Researcher: The target is a nuclear transport factor 2 family protein: MYSLILLTIVDNEQCHEHKKRNPTQHIVNINIQSMNEISLNSENYIKIENVIRRYLDILYKGDIDLIEKVFLKEATVNSVTDGKIISIDMVGFRERIATRSSPESSGEKRDDKIIMIDISSPTTAMARVECMILKNHYTDYLSLIKVNEKWGIISKVFHMNPET

The starting nanobody, numbered sequentially along its chain, is: QVQLQESGGGLVQAGGSLRLSCKASGIILRDYGNTWYRQAPGKERELVALIREDGSTETVDSVKGRFTISRDNVQNTVYLEMNNLKPEDTAVYYCNALHPFTFGRYWGQGTQVTVSS

This is the structural model for those sequences.
């Protein structure tokens, strides 16, 4: 229960007392609308954060069984390496994860973080994450969409800094 | 120029053995994940075995105990030792190298394995 809700209740009672319903009722309606928007954004943020943390589990643990729970099957993974565009689908991404050792199996300390989550609409969001994978630093831009009430990653664009 | 060259395929009777080789030039195979795939006529290409850059391996259940993948880092070559071959193992076998960090990928041209009953 937010403190704005408590203020709204008090304002409603005062408005009834003084017959200035329109100005006080207008303020109460604006406050209720803002509380609903905050609640929806908080719910979507939590769901998106969970998707991104499972994504990071794929990378750290090498857990290929999570890929279809995190990515839409239409998703692509994209980068530029030595001036060349690399673009792969989810079959290629699964192969990439399966054919390398994982940071966990190599005893590497987990080092990942969510830098930003930006929710532009009820169905569209992006995130920026950073992680260390096998001593290389990655910055990932993730685009997420909501389909059938489930958030999933539809695009990954990344940059890798090799270890020195 | 990066090249993966498969060899060692051929005709063999059921129960027999073959050793496939994939020799690489232009890359160092131990820096990559190396995979053998196969494709039978009218079927999709399927993974058979993989060896990771750290030397760990996996094989699919249908060939477990019969096929072994290995790598010789001095010869820059990946092998697939195939034992107790069955007619359903008949396929073109492809070598693949996949960079663990950048997704760069190279394919060989394939070698035919035919297992007669």
């Amino acid at each position: 229960m937010y403190s704005l809700i408590l203020l709204t209740i008090v304002d409603n009672e005062q408005c009834h007392e003084h017959k200035k319903r329109n100005p006080t009722q207008h303020i109460v309606n604006i406050n209720i609308q803002s509380m609903n928007e905050i609640s929806l954004n908080s719910e979507n943020y939590i769901k998106i954060e969970n998707v991104i943390r499972r994504y990071l589990d794929i990378l750290y643990k090498g857990d290929i069984d999570l890929i279809e729970k995190v990515f839409l099957k239409e998703a692509t993974v994209n980068s530029v390496t030595d001036g060349k565009i690399i673009s792969i689908d989810m079959v290629g991404f699964r192969e990439r994860i399966a054919t390398r050792s994982s940071p966990e199996s190599s005893g590497e300390k987990r080092d990942d973080k969510i830098i930003m989550i930006d929710i532009s609409s009820p169905t569209t969001a992006m995130a920026r994450v950073e992680c260390m994978i096998l001593k290389n630093h990655y910055t990932d831009y993730l685009s997420l969409i909501k389909v059938n009430e489930k958030w999933g990653i539809i695009s990954k664009v990344f940059h890798m800094n090799p270890e020195t | 120029q990066v090249q993966l060259q498969e060899s060692g395929g051929g005709l063999v009777q059921a129960g027999g053995s073959l050793r496939l080789s994939c020799k690489a030039s232009g890359i160092i195979l131990r820096d990559y994940g190396n995979t053998w795939y196969r494709q039978a006529p009218g079927k999709e290409r399927e993974l058979v075995a993989l060896i990771r850059e750290d030397g760990s391996t996996e094989t699919v259940d249908s060939v477990k105990g019969r096929f072994t993948i290995s790598r010789d880092n001095v010869q820059n070559t990946v092998y697939l030792e195939m034992n107790n071959l069955k007619p359903e193992d008949t396929a073109v076998y492809y070598c693949n190298a996949l960079h663990p960090f950048t997704f760069g990928r190279y394919w060989g041209q394939g070698t035919q394995v035919t297992v007669s009953s």

Modeller: All structures and outcomes here are computed predictions, plausible but unconfirmed by measurement.

Researcher: The first round is Leu98Ile in CDR3. The leucine rests against the target's Glu95 and Arg96. Good or bad for binding?

Modeller: Predicted to be very bad, with no reliable binding pose. Isoleucine branches closer to the backbone, which may not suit this loop as it stands. The starting design remains our template.

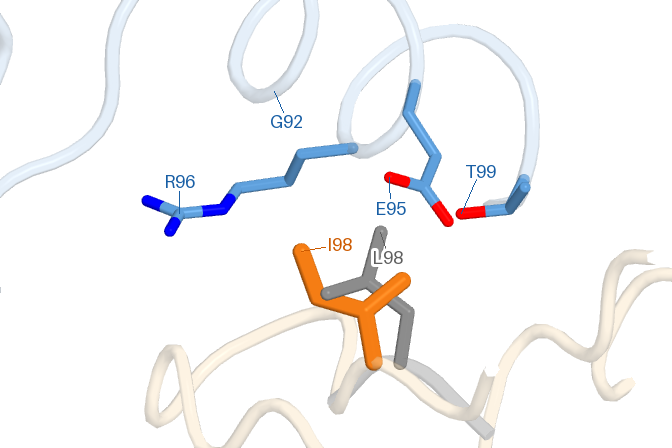
Leu98Ile near target Glu95 and Arg96, with the old side chain gray, the new one orange and target residues blue. Only one of the repeated predictions is pictured each time, with dashes for its possible hydrogen bonds; the text goes by what most predictions agree on, which may be fewer bonds.

Researcher: CDR3's Pro100 touches the target's Arg100, and its backbone hydrogen-bonds to target Arg96. Would ordering Pro100Arg give me a better binder?

Modeller: No, a worse one is expected, and its placement is uncertain. A positive charge beside two target arginines is probably unwelcome.

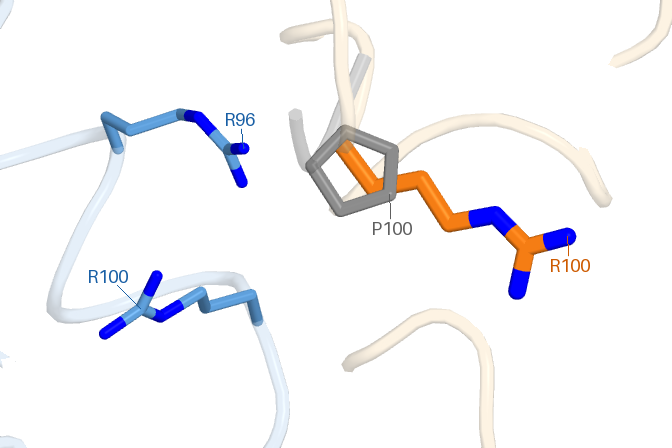
Pro100Arg near target Arg96 and Arg100.

Researcher: In CDR2, Arg52 hydrogen-bonds to the backbone of target Ala98 and Arg100, and lies against Thr99 and Arg100. Does Arg52Ala improve or worsen binding?

Modeller: It worsens predicted binding greatly, leaving no convincing pose. Arginine probably anchors to backbone carbonyls at the end of the target's helix, which alanine's methyl group cannot do.

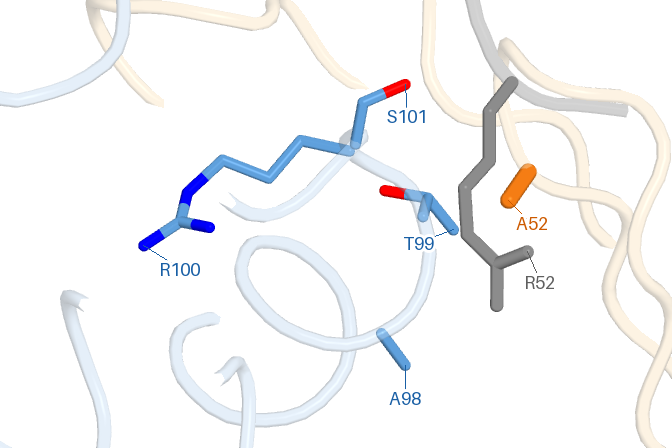
Arg52Ala near target Ala98, Thr99 and Arg100.

Researcher: CDR3's Phe101 contacts target Leu134 and makes a backbone hydrogen bond to Arg96. Does Phe101Trp gain or lose affinity?

Modeller: It loses predicted affinity, and no dependable pose emerges. The larger ring may be hard to accommodate beside that target loop.

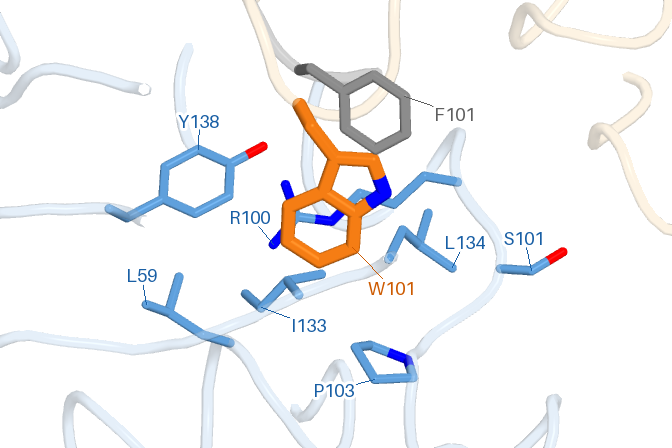
Phe101Trp near target Ile133, Leu134 and Tyr138.

Researcher: And Phe101Tyr, at that same contact with Leu134: good or bad?

Modeller: Very bad in the prediction, without a settled pose. Both enlarged rings do poorly, suggesting limited room, though size cannot explain why tyrosine does worse than tryptophan.

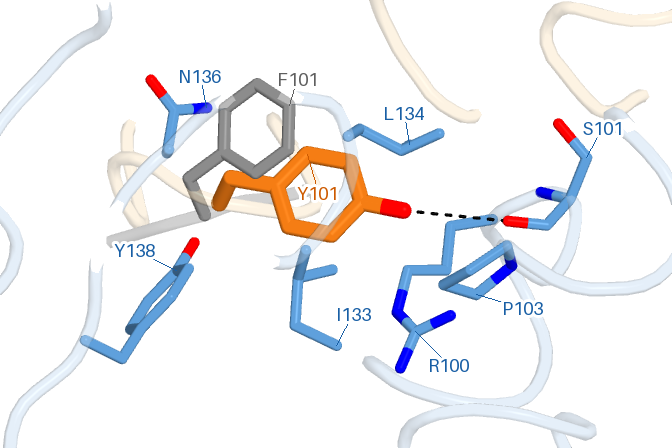
Phe101Tyr near target Leu134, Asn136 and Tyr138.

Researcher: In CDR2, Glu53 hydrogen-bonds to the side chain and backbone of target Ser101, which Asp54 also touches. Would Glu53Phe with Asp54Gly give me a better binder?

Modeller: No, the pair is predicted to be much worse and cannot be placed reliably. Phenylalanine cannot replace glutamate's hydrogen bonds, and glycine loosens the backbone. Either mutation could be responsible.

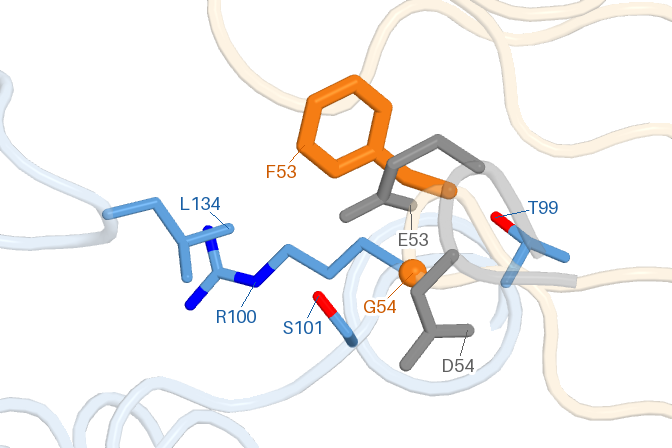
Glu53Phe and Asp54Gly, overlaid on the earlier design's pose, near target Arg100 and Ser101.

Researcher: CDR2's Leu50 sits against target Ala98. Does Leu50Phe improve or worsen binding?

Modeller: It worsens modelled binding. The ring touches both Ala98 and Thr99. Elsewhere, binder Glu53 meets target Arg100, Asp54 hydrogen-bonds to target Ser101, and Thr102's backbone bonds to target Thr81. These added contacts do not explain the loss.

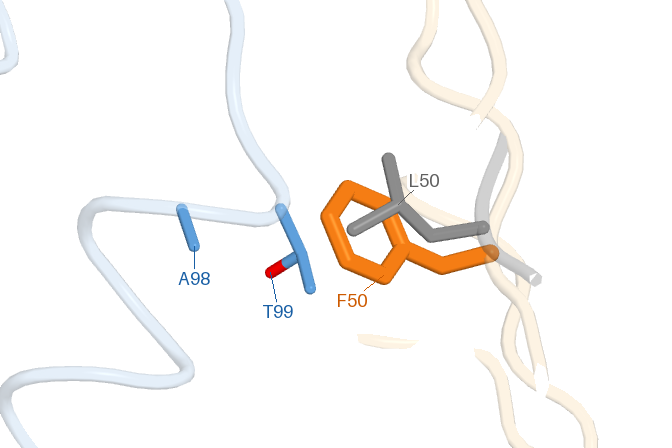
Leu50Phe beside target Ala98 and Thr99.

Researcher: Back to the binder's Phe101, next to target Leu134. Does Phe101Ser gain or lose affinity?

Modeller: Neither; predicted affinity is about the same. Serine gives up Leu134 but keeps the backbone bond to Arg96, adds another to target Tyr138, and hydrogen-bonds to Asn136. Polar contacts seem to compensate for the ring. The template keeps phenylalanine.

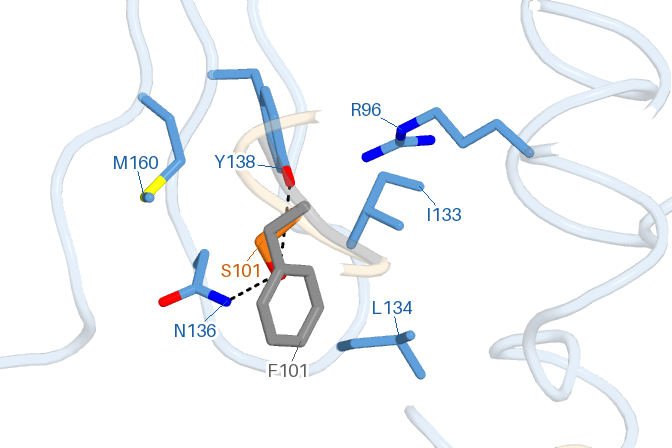
Phe101Ser near target Arg96, Asn136 and Tyr138.

Researcher: Pro100Trp replaces the proline that meets target Arg96 and Arg100. Good or bad?

Modeller: Predicted to be very bad, with no trustworthy pose. Tryptophan can stack against arginine, but its broad, rigid ring may not fit here.

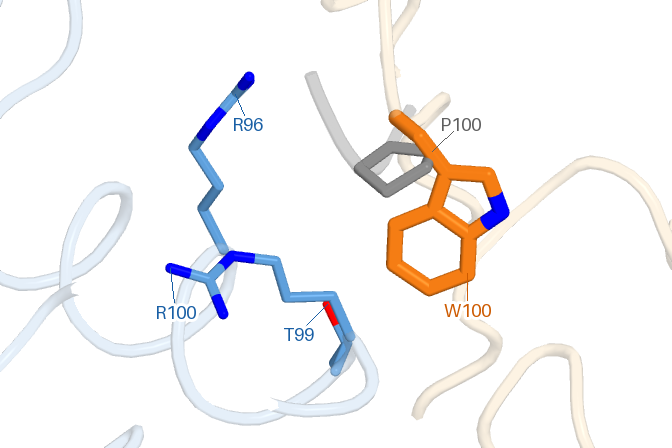
Pro100Trp near target Arg96, Thr99 and Arg100.

Researcher: Would Leu98Ser, replacing the leucine against target Glu95 and Arg96, give me a better binder?

Modeller: No, a worse one is predicted, and its pose is unresolved. Serine probably covers too little of those side chains' hydrocarbon stems. Given the isoleucine result, shape seems to matter as well.

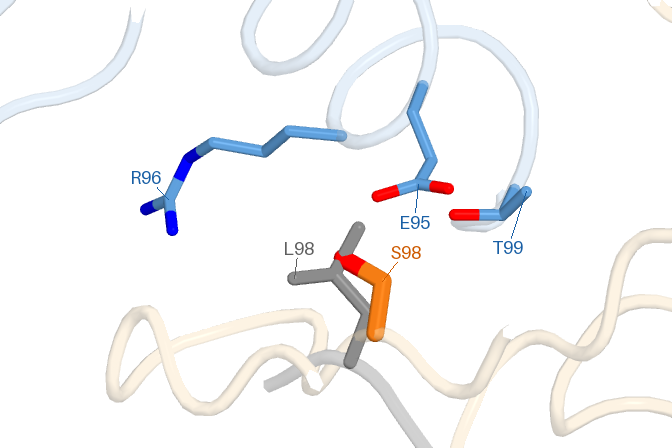
Leu98Ser near target Glu95 and Arg96.

Researcher: Does Arg52His improve or worsen binding, given the arginine's bonds to the backbone of target Ala98 and Arg100?

Modeller: It sharply worsens the prediction, and no clear pose remains. Histidine can donate hydrogen bonds, but it is shorter and mostly uncharged, so it likely cannot stand in for arginine.

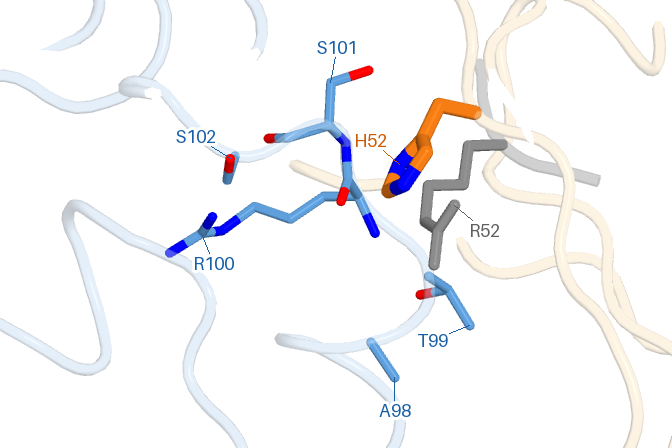
Arg52His near target Ala98, Thr99 and Arg100.

Researcher: Next is Leu98Ile with Phe103Leu. Leu98 contacts target Glu95 and Arg96, while CDR3's Phe103 nestles among Val77, Ile86, Ile88, Arg96 and Phe158. Does this variant gain or lose affinity?

Modeller: It gains predicted affinity and becomes the template. Leu103 keeps all those partners and adds target Asn78 and Ser79, while Ile98 touches Arg96 and Thr99. Binder Leu50 also reaches Thr99, Phe101 reaches Asn136, and Pro100's backbone bonds to target Arg100.

Leucine may settle more easily into this largely hydrophobic pocket. Since Leu98Ile alone does badly, Phe103Leu seems to supply the benefit or make isoleucine acceptable, but we have no result for it alone.

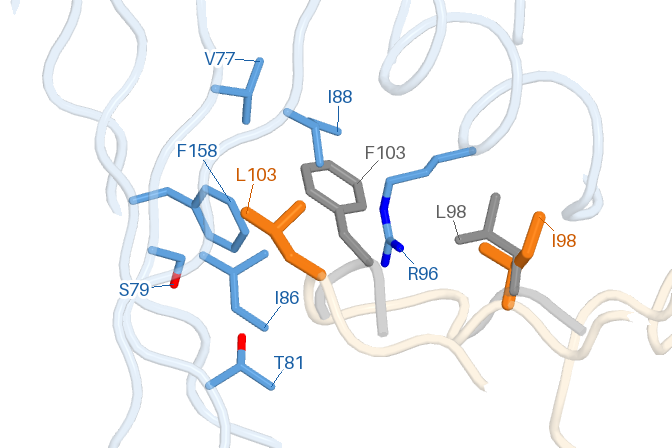
Phe103Leu and Leu98Ile, with target Val77, Ile86, Ile88, Arg96 and Phe158.

Researcher: The binder's Pro100 now touches target Arg100 and bonds to it through the backbone. Is Pro100Leu good or bad?

Modeller: Good, by prediction, so it joins the template. Leucine retains both interactions, although Arg52 loses its bond to the backbone of target Arg100. The contacts offer no clear explanation. Leucine may relax the loop while avoiding arginine's charge and tryptophan's bulk, though those two results come from the earlier template.

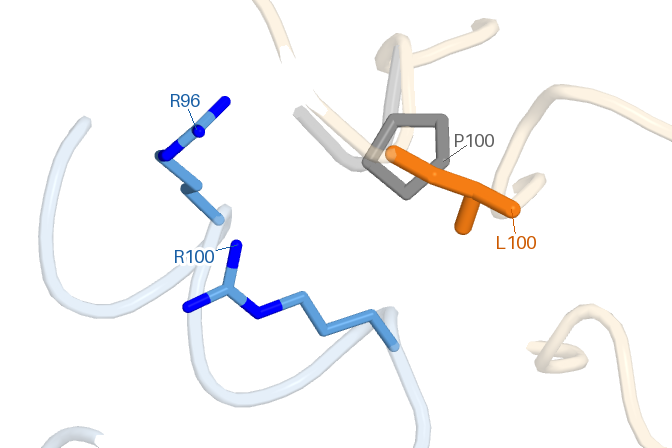
Pro100Leu near target Arg96 and Arg100.

Researcher: Arg52 still bonds to target Ala98's backbone and lies along Thr99 and Arg100. Would Arg52Ser give me a better binder?

Modeller: No, a far worse one is expected, with no credible pose. Like alanine and histidine, serine probably lacks the reach and charge this site calls for.

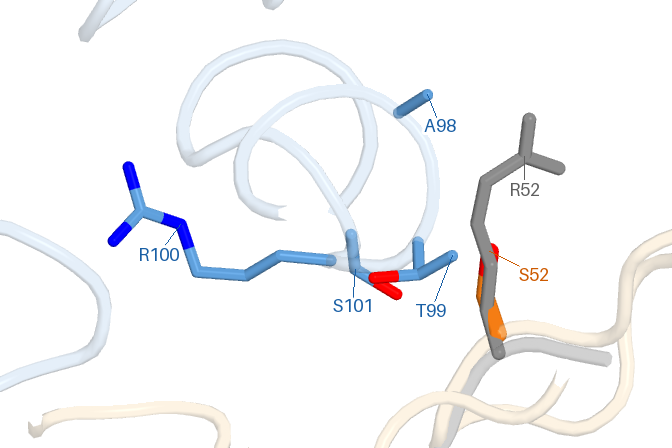
Arg52Ser near target Ala98, Thr99 and Arg100.

Researcher: Asp54 only grazes target Ser101, and Leu103 occupies the pocket around Val77, Ile86, Ile88 and Phe158. Does Asp54Gln with Leu103Trp improve or worsen binding?

Modeller: It worsens predicted binding greatly. Gln54 hydrogen-bonds to Ser101. Trp103 reaches target Phe93 but loses Asn78, Ser79 and Ile86. Binder Asn96 gains a bond to Glu95, Ile98 leaves Thr99, Leu100's backbone bond switches from target Arg100 to Arg96, and Phe101 loses its own to Arg96. This suggests tryptophan displaces CDR3, but the two mutations cannot be separated.

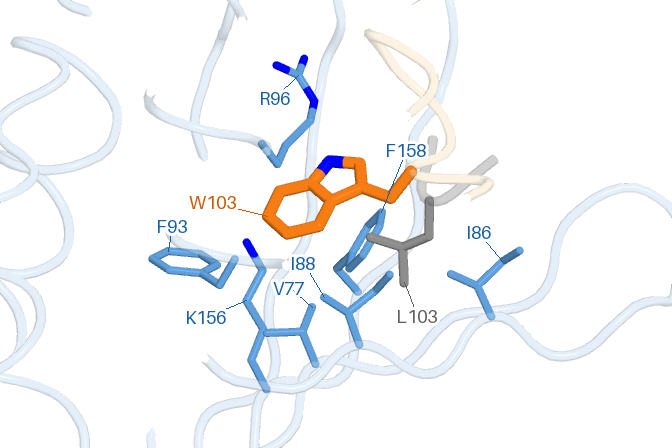
Leu103Trp among target Val77, Ile88, Phe93 and Phe158.

Researcher: CDR2's Gly55 has no lasting contact with the target. Does Gly55Arg gain or lose affinity?

Modeller: Neither; computed affinity is essentially unchanged. Arginine makes no lasting contact either and probably faces solvent. Glycine stays.

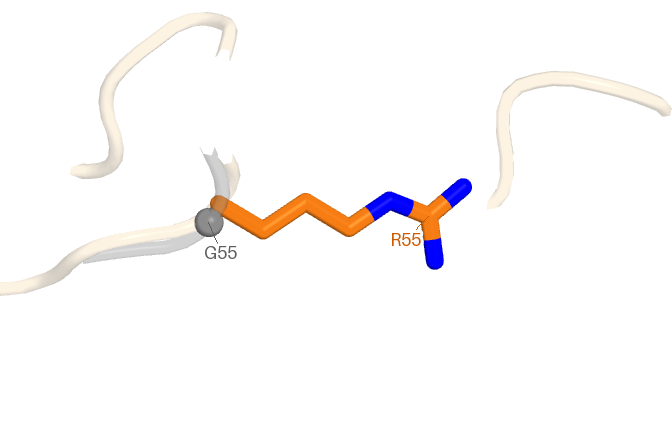
Gly55Arg, with no target residue close enough to be drawn.

Researcher: Asn34 in CDR1 also lacks a consistent target contact. Is Asn34Leu good or bad?

Modeller: Predicted to be good, and it is carried forward. Leucine makes no consistent contact either, so the interface does not explain the gain. It may improve the nanobody's internal packing and support the binding loops.

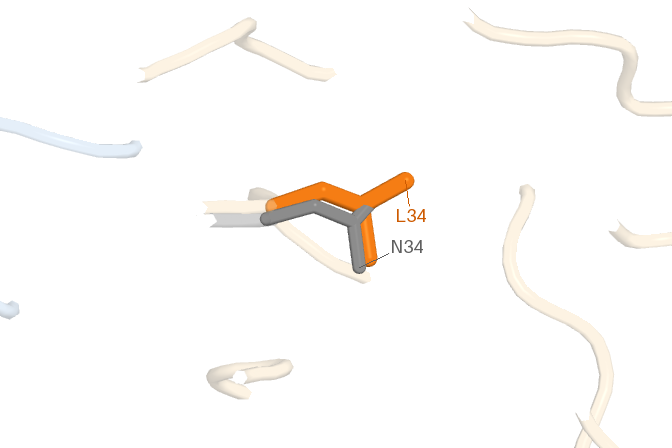
Asn34Leu, with no target residue near enough to show.

Researcher: Which design is best overall?

Modeller: The one carrying Asn34Leu, Leu98Ile, Pro100Leu and Phe103Leu. It is predicted to bind far better than the start, with a confidently modelled interface.

Its sequence is: QVQLQESGGGLVQAGGSLRLSCKASGIILRDYGLTWYRQAPGKERELVALIREDGSTETVDSVKGRFTISRDNVQNTVYLEMNNLKPEDTAVYYCNAIHLFTLGRYWGQGTQVTVSS

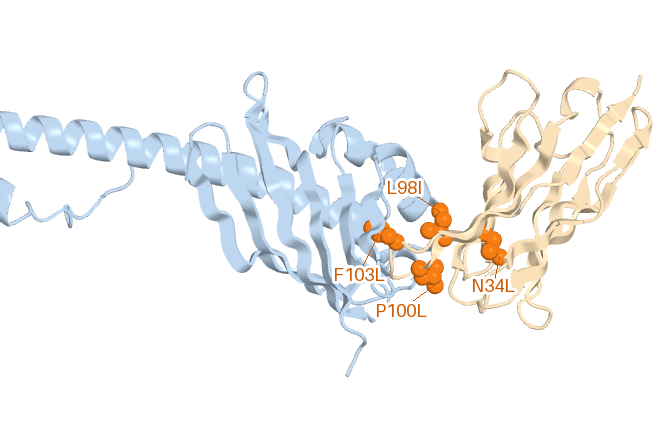
The final complex, with the target pale blue, the binder pale orange and the side chains that differ from the start as orange spheres.

Researcher: What does this target want from a binder?

Modeller: The predictions favor medium-sized aliphatic side chains in CDR3: Leu103 in the pocket formed by target Val77, Ile86, Ile88 and Phe158, Leu100 against target Arg100, and Ile98 against Glu95 and Arg96. That isoleucine is favored only alongside Leu103. Binder position 101 accepts phenylalanine for packing or serine for hydrogen bonding, and leucine at 34 appears to help indirectly.

Among the polar contacts, Arg52 at the end of the target's helix has the strongest support. The best design also keeps Glu53 bonded to target Ser101, the CDR3 backbone bonded to Arg96, and both framework Tyr37's hydrogen bond and Arg105's salt bridge to Glu95, though none of these is examined in isolation.

The predictions disfavor shortening Arg52, serine at 98, arginine at 100, and larger aromatics at 50, 100, 101 and possibly 103. Fit appears to matter more here than added bulk or extra contacts.